# Side-chain fit between a minibinder and a Mucor lipase

The target was a triacylglycerol lipase from Mucor, or possibly one domain of it: MMPAFFESHNCPICLSPNETASHLLFDCPSKEKVWQGVIFDFLWPTTSITDIKEALLSLDFSDIWYSQVKGIHPYRILLITLSQIWVAHMRFVFDDTILVPEAILVHIHSTVRQTVDEDQIHSLL

The starting design was a minibinder of 65 residues: MKNFSLDSIEVAIMFAKKMREQGNPKAAEVEAEVEALYDEVDNSDESDEYYLSLSGVAPILLVQL

The predicted pose of the binder on its target:
């Protein structure tokens, strides 16, 4: 089921004109807060959202370093974040669920921890 | 979660079509990739965890646009 507001125009959340993939995933103020939280919580402090975009576009994560979390590759943190942003955006679009950056960050933390736990179990087998 | 995943992939298809109409040179390839993803998911019978894990594939493909 496709909502009518998707037909043509602004970001459905912040109303910025000329919606692009970059805005949908990164530049929308709510998404920027999520990415900044991820940088603060997981990555090296000088990491920028531009660094993240470039890494995802090139699939080269060699310049993305973590600062606190062990047992998970930085690229997985970026992919988890991207997935959680997408899901939250679609829940707003389809279910009118308000997109709350802090709630998204909680889900990201939970998913990262679950991923680390699963990798440790797999390595023992 | 299958229907949610299919609906979300359909949005990605429409987004890629919009970018193609606006002249983005990568959009036709991305549109085809997202359409293939839709068909793969539509023809599958998997767990909710599987479909949740697939939620990250569509945005990865769209990042190119």
């Amino acid at each position: 089921m496709m909502p009518a507001f998707f037909e043509s125009h602004n970001c459905p959340i912040c109303l910025s004109p000329n919606e692009t993939a970059s805005h949908l995933l990164f530049d929308c103020p709510s998404k920027e807060k999520v990415w900044q939280g991820v940088i603060f919580d997981f990555l090296w402090p000088t990491t920028s959202i531009t660094d993240i975009k470039e890494a995802l576009l090139s699939l080269d994560f060699s310049d993305i370093w973590y600062s606190q979390v062990k047992g998970i590759h930085p690229y997985r943190i970026l992919l988890i974040t991207l997935s959680q942003i997408w899901v939250a955006h679609m829940r707003f679009v389809f279910d009118d669920t308000i997109l709350v950056p802090e709630a998204i960050l909680v889900h990201i933390h939970s998913t990262v921890r679950q991923t680390v736990d699963e990798d440790q179990i797999h390595s023992l087998l | 979660m299958k229907n949610f995943s299919l609906d979300s992939i359909e949005v990605a298809i429409m987004f890629a079509k919009k970018m193609r109409e606006q002249g983005n040179p990568k959009a036709a390839e991305v549109e085809a990739e997202v359409e293939a993803l839709y068909d793969e998911v539509d023809n599958s019978d998997e767990s909710d965890e599987y479909y949740l894990s697939l939620s990250g594939v569509a945005p990865i493909l769209l990042v190119q646009l």

The site was largely hydrophobic. Helix 1 of the binder lay against target Phe6, Met90 and Phe94 and reached the stretch from Glu19 to Leu24. Helix 3 covered a cluster of target leucines, including Leu25, Leu56, Leu79 and Leu82, and both helices met target Trp86.

All structures and effects came from computational prediction, and nothing was measured in a laboratory. Each variant carried one replacement in the binder and was compared with the reference, the best design up to that point.

## Helix 1 near target Phe6, and the face of helix 3

The first variant changed methionine 14 to tyrosine, at a position resting against target Met2 and Phe6. It ranked far lower than the starting design. No reliable binding arrangement emerged, so poor accommodation of the rigid ring was only a possible explanation.

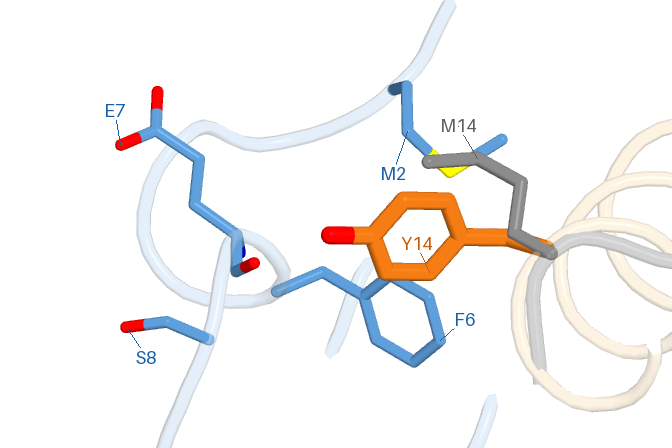
Methionine 14 (gray) to tyrosine (orange), overlaid on the reference pose, with target Met2, Phe6, Glu7 and Ser8 in blue. These views use one predicted model apiece and draw its polar contacts as dashes; the text goes by what most predictions agree on, which may be fewer bonds.

Binder Ser55 formed a hydrogen bond with target Ser83. Replacing serine 55 with asparagine was predicted to be strongly deleterious. The binder could not be placed with confidence; perhaps the longer amide did not suit a spacing set by two short hydroxyl side chains.

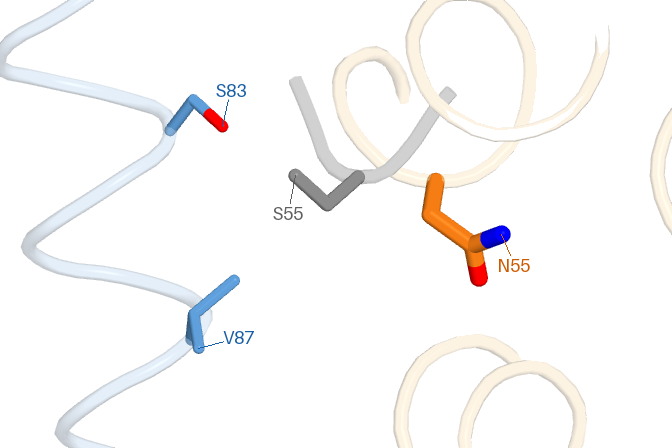
Serine 55 to asparagine, overlaid on the reference pose, with target Ser83 and Val87.

Changing isoleucine 60 to phenylalanine put a ring where the binder had touched target Leu79. This variant was a much poorer predicted binder, and its position on the target was uncertain. The ring may have been too broad to settle among the target's leucines.

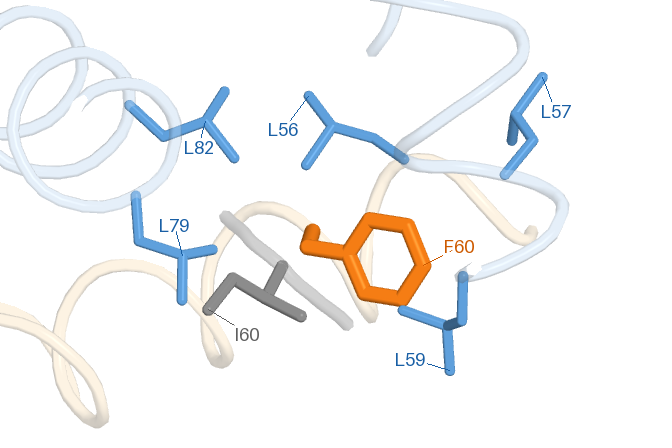
Isoleucine 60 to phenylalanine, with target Leu56, Leu57, Leu59, Leu79 and Leu82.

The contact with target Met2 and Phe6 was varied again by changing methionine 14 to leucine. The replacement was computed to be highly unfavorable and gave no dependable complex. Since the two residues are similar in size and hydrophobicity, leucine's branching was a plausible cause.

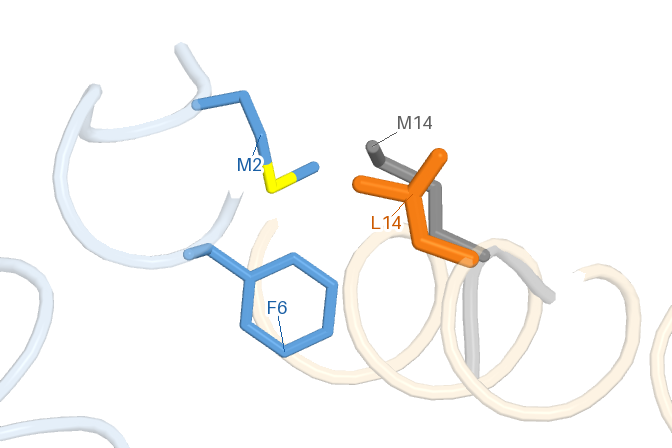
Methionine 14 to leucine, overlaid on the reference pose, with target Met2 and Phe6.

Binder Val63 sat against target Leu56, Leu57 and Leu82. The change of valine 63 to leucine was predicted to be neutral and was not retained. The leucine met target Leu25, Phe26 and Leu56, while binder Ile60 gained target Leu82, apparently an even exchange of hydrophobic contacts.

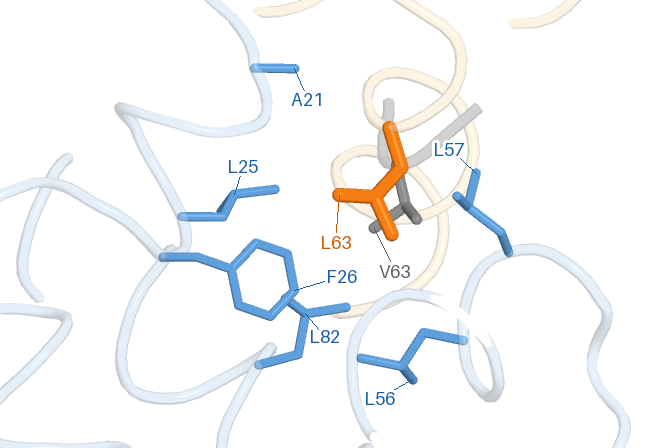
Valine 63 to leucine, with target Leu25, Phe26, Leu56, Leu57 and Leu82.

The replacement of alanine 58 by phenylalanine enlarged a methyl group that lay on target Trp86. The variant ranked far below the reference and had no well-defined binding mode. Alanine probably allowed a close approach to the indole that a phenyl ring obstructed.

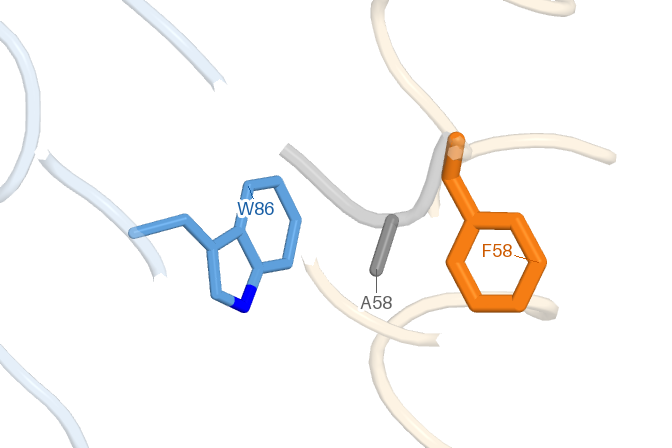
Alanine 58 to phenylalanine, beside target Trp86.

Another variant changed isoleucine 60 to leucine, where the old side chain had leaned on target Leu79. It was predicted to be beneficial and became the reference. Leu60 kept that partner and added target Leu56, Leu59 and Leu82. Moving the branch one carbon outward seemed to fit the cluster without the bulk of phenylalanine.

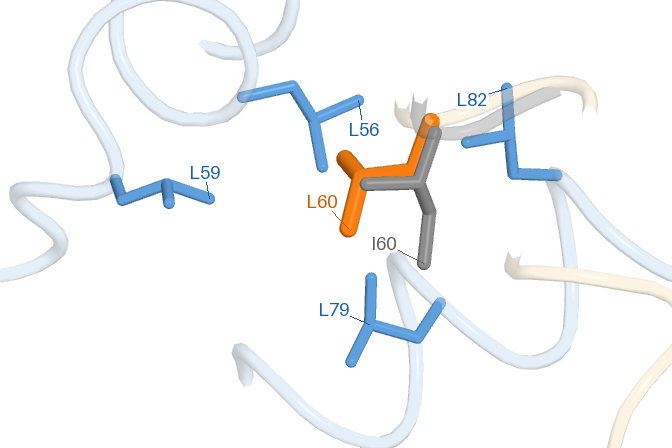
Isoleucine 60 to leucine, with target Leu56, Leu59, Leu79 and Leu82.

## Along the target helix from Leu79 to Phe94

Binder Val11 now touched target Met2, Phe5, Phe6, Met90 and Phe94. Changing valine 11 to tyrosine gave a better predicted binder, which was carried forward. The binder shifted, setting Tyr11 against target Trp86, Met90 and Phe94. Binder Ser8 gained a backbone hydrogen bond to target Trp86, while binder Phe4 and Asp7 lost contacts. The broad ring likely suited this aromatic and sulfur-containing surface.

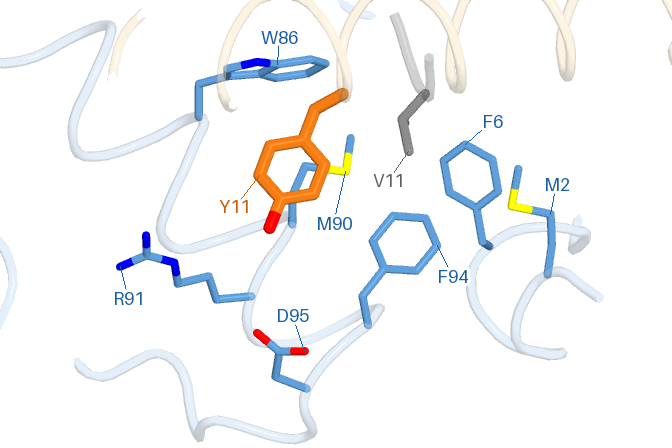
Valine 11 to tyrosine, with target Met2, Phe6, Trp86, Met90 and Phe94.

Binder Gly56 only grazed target Leu79, Leu82 and Ser83. The change of glycine 56 to leucine was computed to be strongly unfavorable. Leucine engaged all three, but the binder moved, and its Met14 lost target Met2 and Phe6 while its Phe15 lost target Ala21. Added bulk on one helix appeared to unseat part of the other.

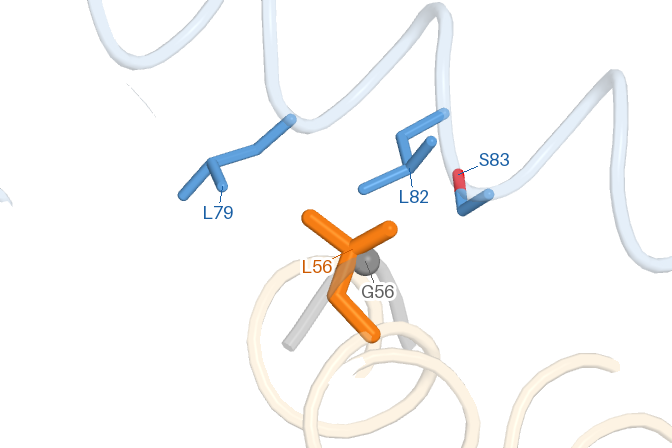
Glycine 56 to leucine, with target Leu79, Leu82 and Ser83.

Changing phenylalanine 4 to valine shortened a side chain that covered target Ser83 and Val87. The variant ranked lower. Valine kept no consistent contact with the target, presumably because it lacked the reach of the ring.

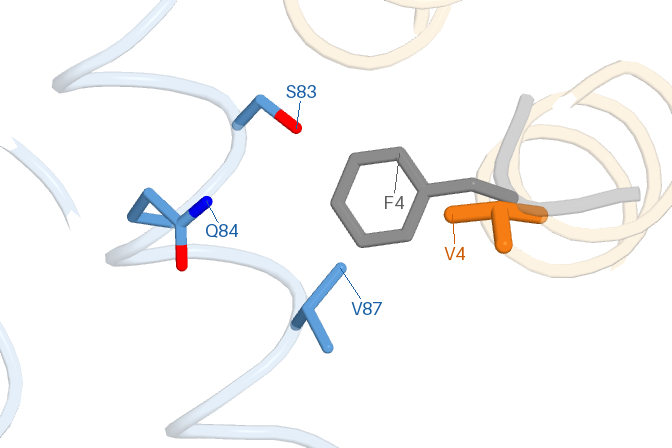
Phenylalanine 4 to valine, with target Ser83, Gln84 and Val87.

## The rim and the surface around target Trp86

At the binder's C terminus, Leu65 brushed target Thr20. Changing leucine 65 to histidine was predicted to be neutral, and the reference stood. Histidine found no lasting partner, although binder Val63 gained target Ala21 and Ser22. The terminal side chain seemed to contribute little in either form.

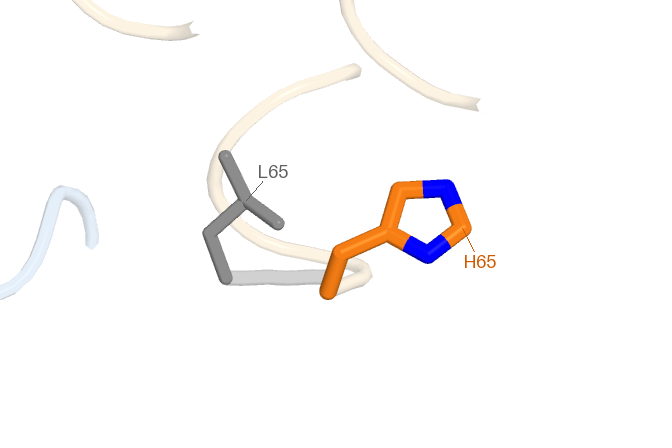
Leucine 65 to histidine, with no target residue near enough to be drawn.

Binder Gln22 lay against target His9 and hydrogen-bonded to the backbone of target Glu7. Changing glutamine 22 to leucine produced a far poorer predicted binder. Leucine still touched His9 but could not make the hydrogen bond, and binder Met14 lost target Met2 and Phe6. The amide had probably helped tether helix 1.

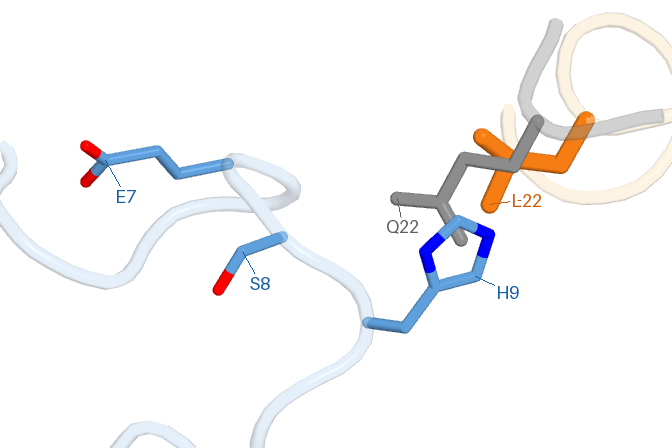
Glutamine 22 to leucine, with target Glu7, Ser8 and His9.

The change of tyrosine 11 to serine removed the ring from target Trp86, Met90 and Phe94. It was predicted to be severely deleterious. Serine kept the first two partners but not Phe94, and binder Lys18 and Gln22 lost hydrogen bonds to the target backbone. Together with the valine comparison, this suggested a need for a large side chain here.

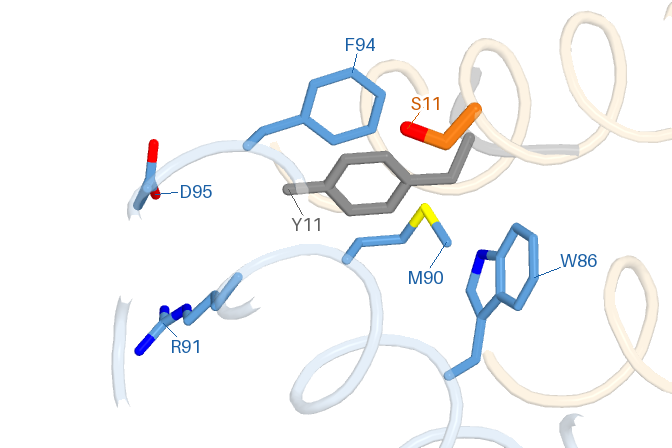
Tyrosine 11 to serine, with target Trp86, Met90, Arg91, Phe94 and Asp95.

Binder Ser8 was linked to target Trp86 by a backbone hydrogen bond. A variant changing serine 8 to glutamate ranked about level with the reference and was set aside. In a shifted pose, glutamate hydrogen-bonded to Trp86 and lay against it and target Met90. Binder Tyr11 gained contacts as binder Met14 and Phe15 lost some, and these effects may have cancelled.

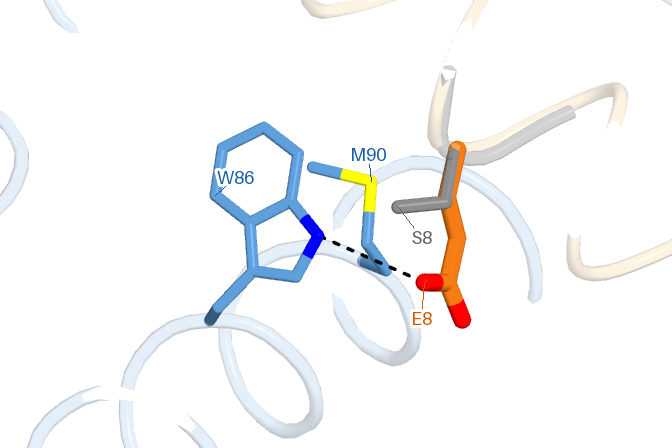
Serine 8 to glutamate, with the old binder overlaid on the new pose beside target Trp86 and Met90.

Changing aspartate 48 to asparagine removed a negative charge close to target Glu118. The computed effect was neutral, so aspartate stayed. Asparagine touched Glu118 and hydrogen-bonded to it, while binder Leu52 lost target Ile80. Relieving the repulsion may have mattered little at an edge where water could screen the charges.

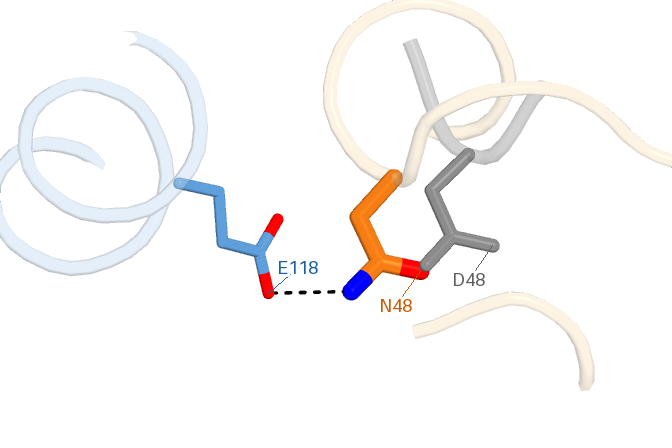
Aspartate 48 to asparagine, beside target Glu118.

## The leucine cluster and the target's N-terminal region

Binder Pro59 nestled against target Leu25 and Trp86. The change of proline 59 to tryptophan was computed to be very unfavorable. No trustworthy pose remained to interpret, but the indole was probably too large for the space occupied by the compact proline ring.

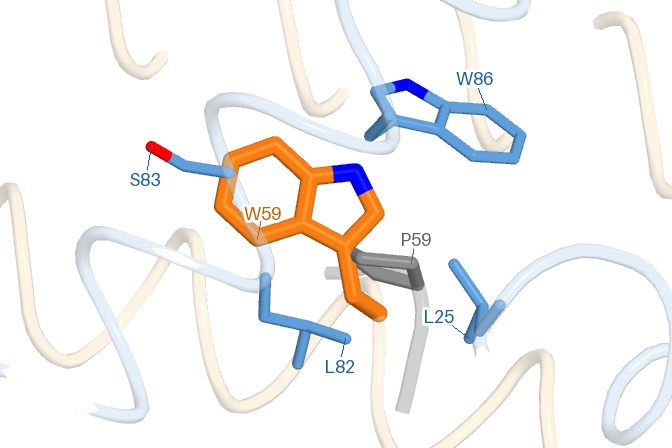
Proline 59 to tryptophan, with target Leu25, Leu82, Ser83 and Trp86.

Binder Lys18 touched target Phe6 and hydrogen-bonded to the target backbone at Phe6 and Ser8. The variant changing lysine 18 to arginine ranked higher and became the reference. Arginine lay against target His9 and bonded to the backbone of target His9 and Glu19. The pose shifted, returning binder Phe4 to target Met90 and Arg91 at the cost of some contacts with target Trp86. With its several hydrogen-bond donors, the guanidinium group may have bridged the loop residues better than lysine's amine could.

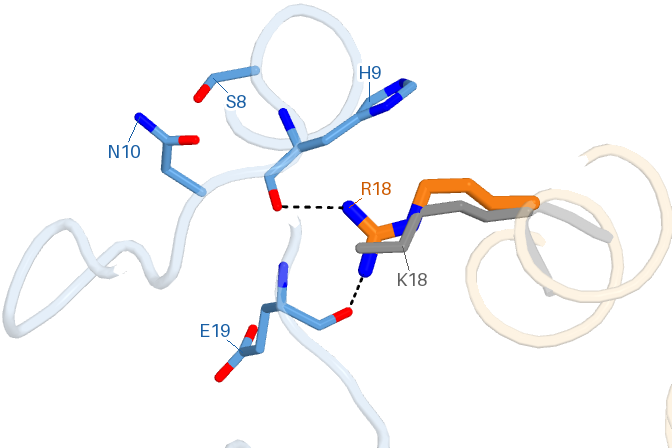
Lysine 18 to arginine, with the old binder overlaid on the new pose beside target Ser8, His9, Asn10 and Glu19.

In this reference, binder Val63 contacted target Phe26 and Leu57. Changing valine 63 to phenylalanine made a much poorer predicted binder. The ring added target Ser22 and Leu25, but binder Leu60 lost target Leu79 and binder Tyr11 lost target His89. A position that had tolerated leucine apparently could not take a ring without disturbing the packing elsewhere.

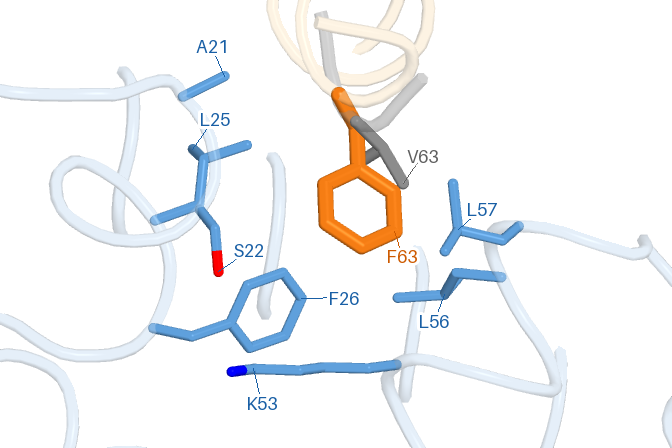
Valine 63 to phenylalanine, with target Ser22, Leu25, Phe26, Leu56 and Leu57.

Binder Met14 by now rested only on target Phe6. The change of methionine 14 to glutamine was predicted to be beneficial and was retained. Glutamine scarcely reached Phe6, but binder Arg18 gained a hydrogen bond to target Asn18 and binder Gln64 met target Leu57, while binder Tyr11 left target Trp86. The local contacts did not explain the gain. A slender, flexible chain may have fitted where tyrosine and leucine had not, although those were tried in the starting design.

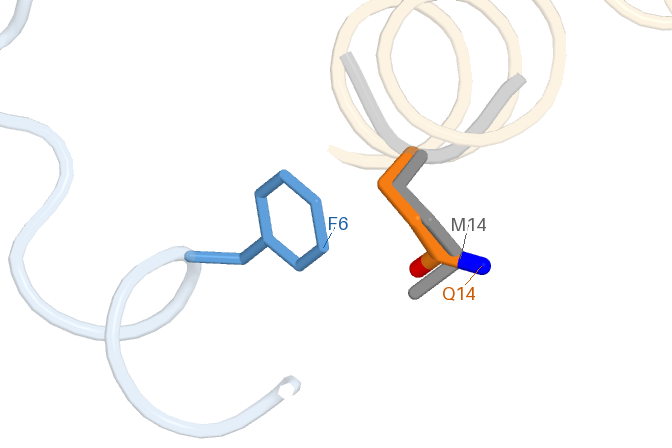
Methionine 14 to glutamine, beside target Phe6.

## The interface as a whole

The best design combined four replacements: isoleucine 60 to leucine, valine 11 to tyrosine, lysine 18 to arginine and methionine 14 to glutamine. It ranked far higher than the start, and its interface was predicted with confidence.

Its sequence was: MKNFSLDSIEYAIQFAKRMREQGNPKAAEVEAEVEALYDEVDNSDESDEYYLSLSGVAPLLLVQL

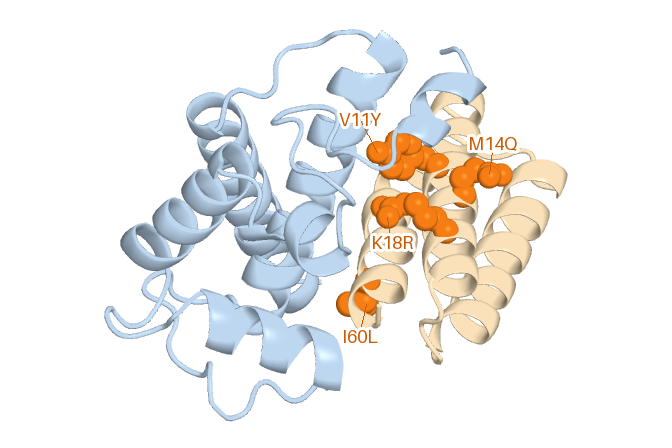
The final complex, with the target in pale blue, the binder in pale orange and the side chains that differ from the start as orange spheres.

On binder helix 1, the predictions favored aromatic residues at positions 4 and 11. Phe4 covered target Val87, Met90 and Arg91, while Tyr11 lay among target Phe5, Phe6, Met90, Val93 and Phe94 and hydrogen-bonded to target His89. Binder Phe15, never varied, spanned target Glu19 to Ala21 and Leu24. Flexible polar side chains were preferred around it: glutamine at 14, and arginine at 18 and glutamine at 22 for hydrogen bonds to the target loop.

On binder helix 3, the predictions favored small residues near target Ser83 and Trp86, namely Ser55, Gly56, Ala58 and Pro59. The target's leucine cluster was best matched by aliphatic side chains, leucine at 60 and valine or leucine at 63. The changes to avoid, by these predictions, were shrinking positions 4 or 11, placing leucine or tyrosine at 14, removing the amide at 22, enlarging the small residues of helix 3, and putting aromatic rings at 60 or 63.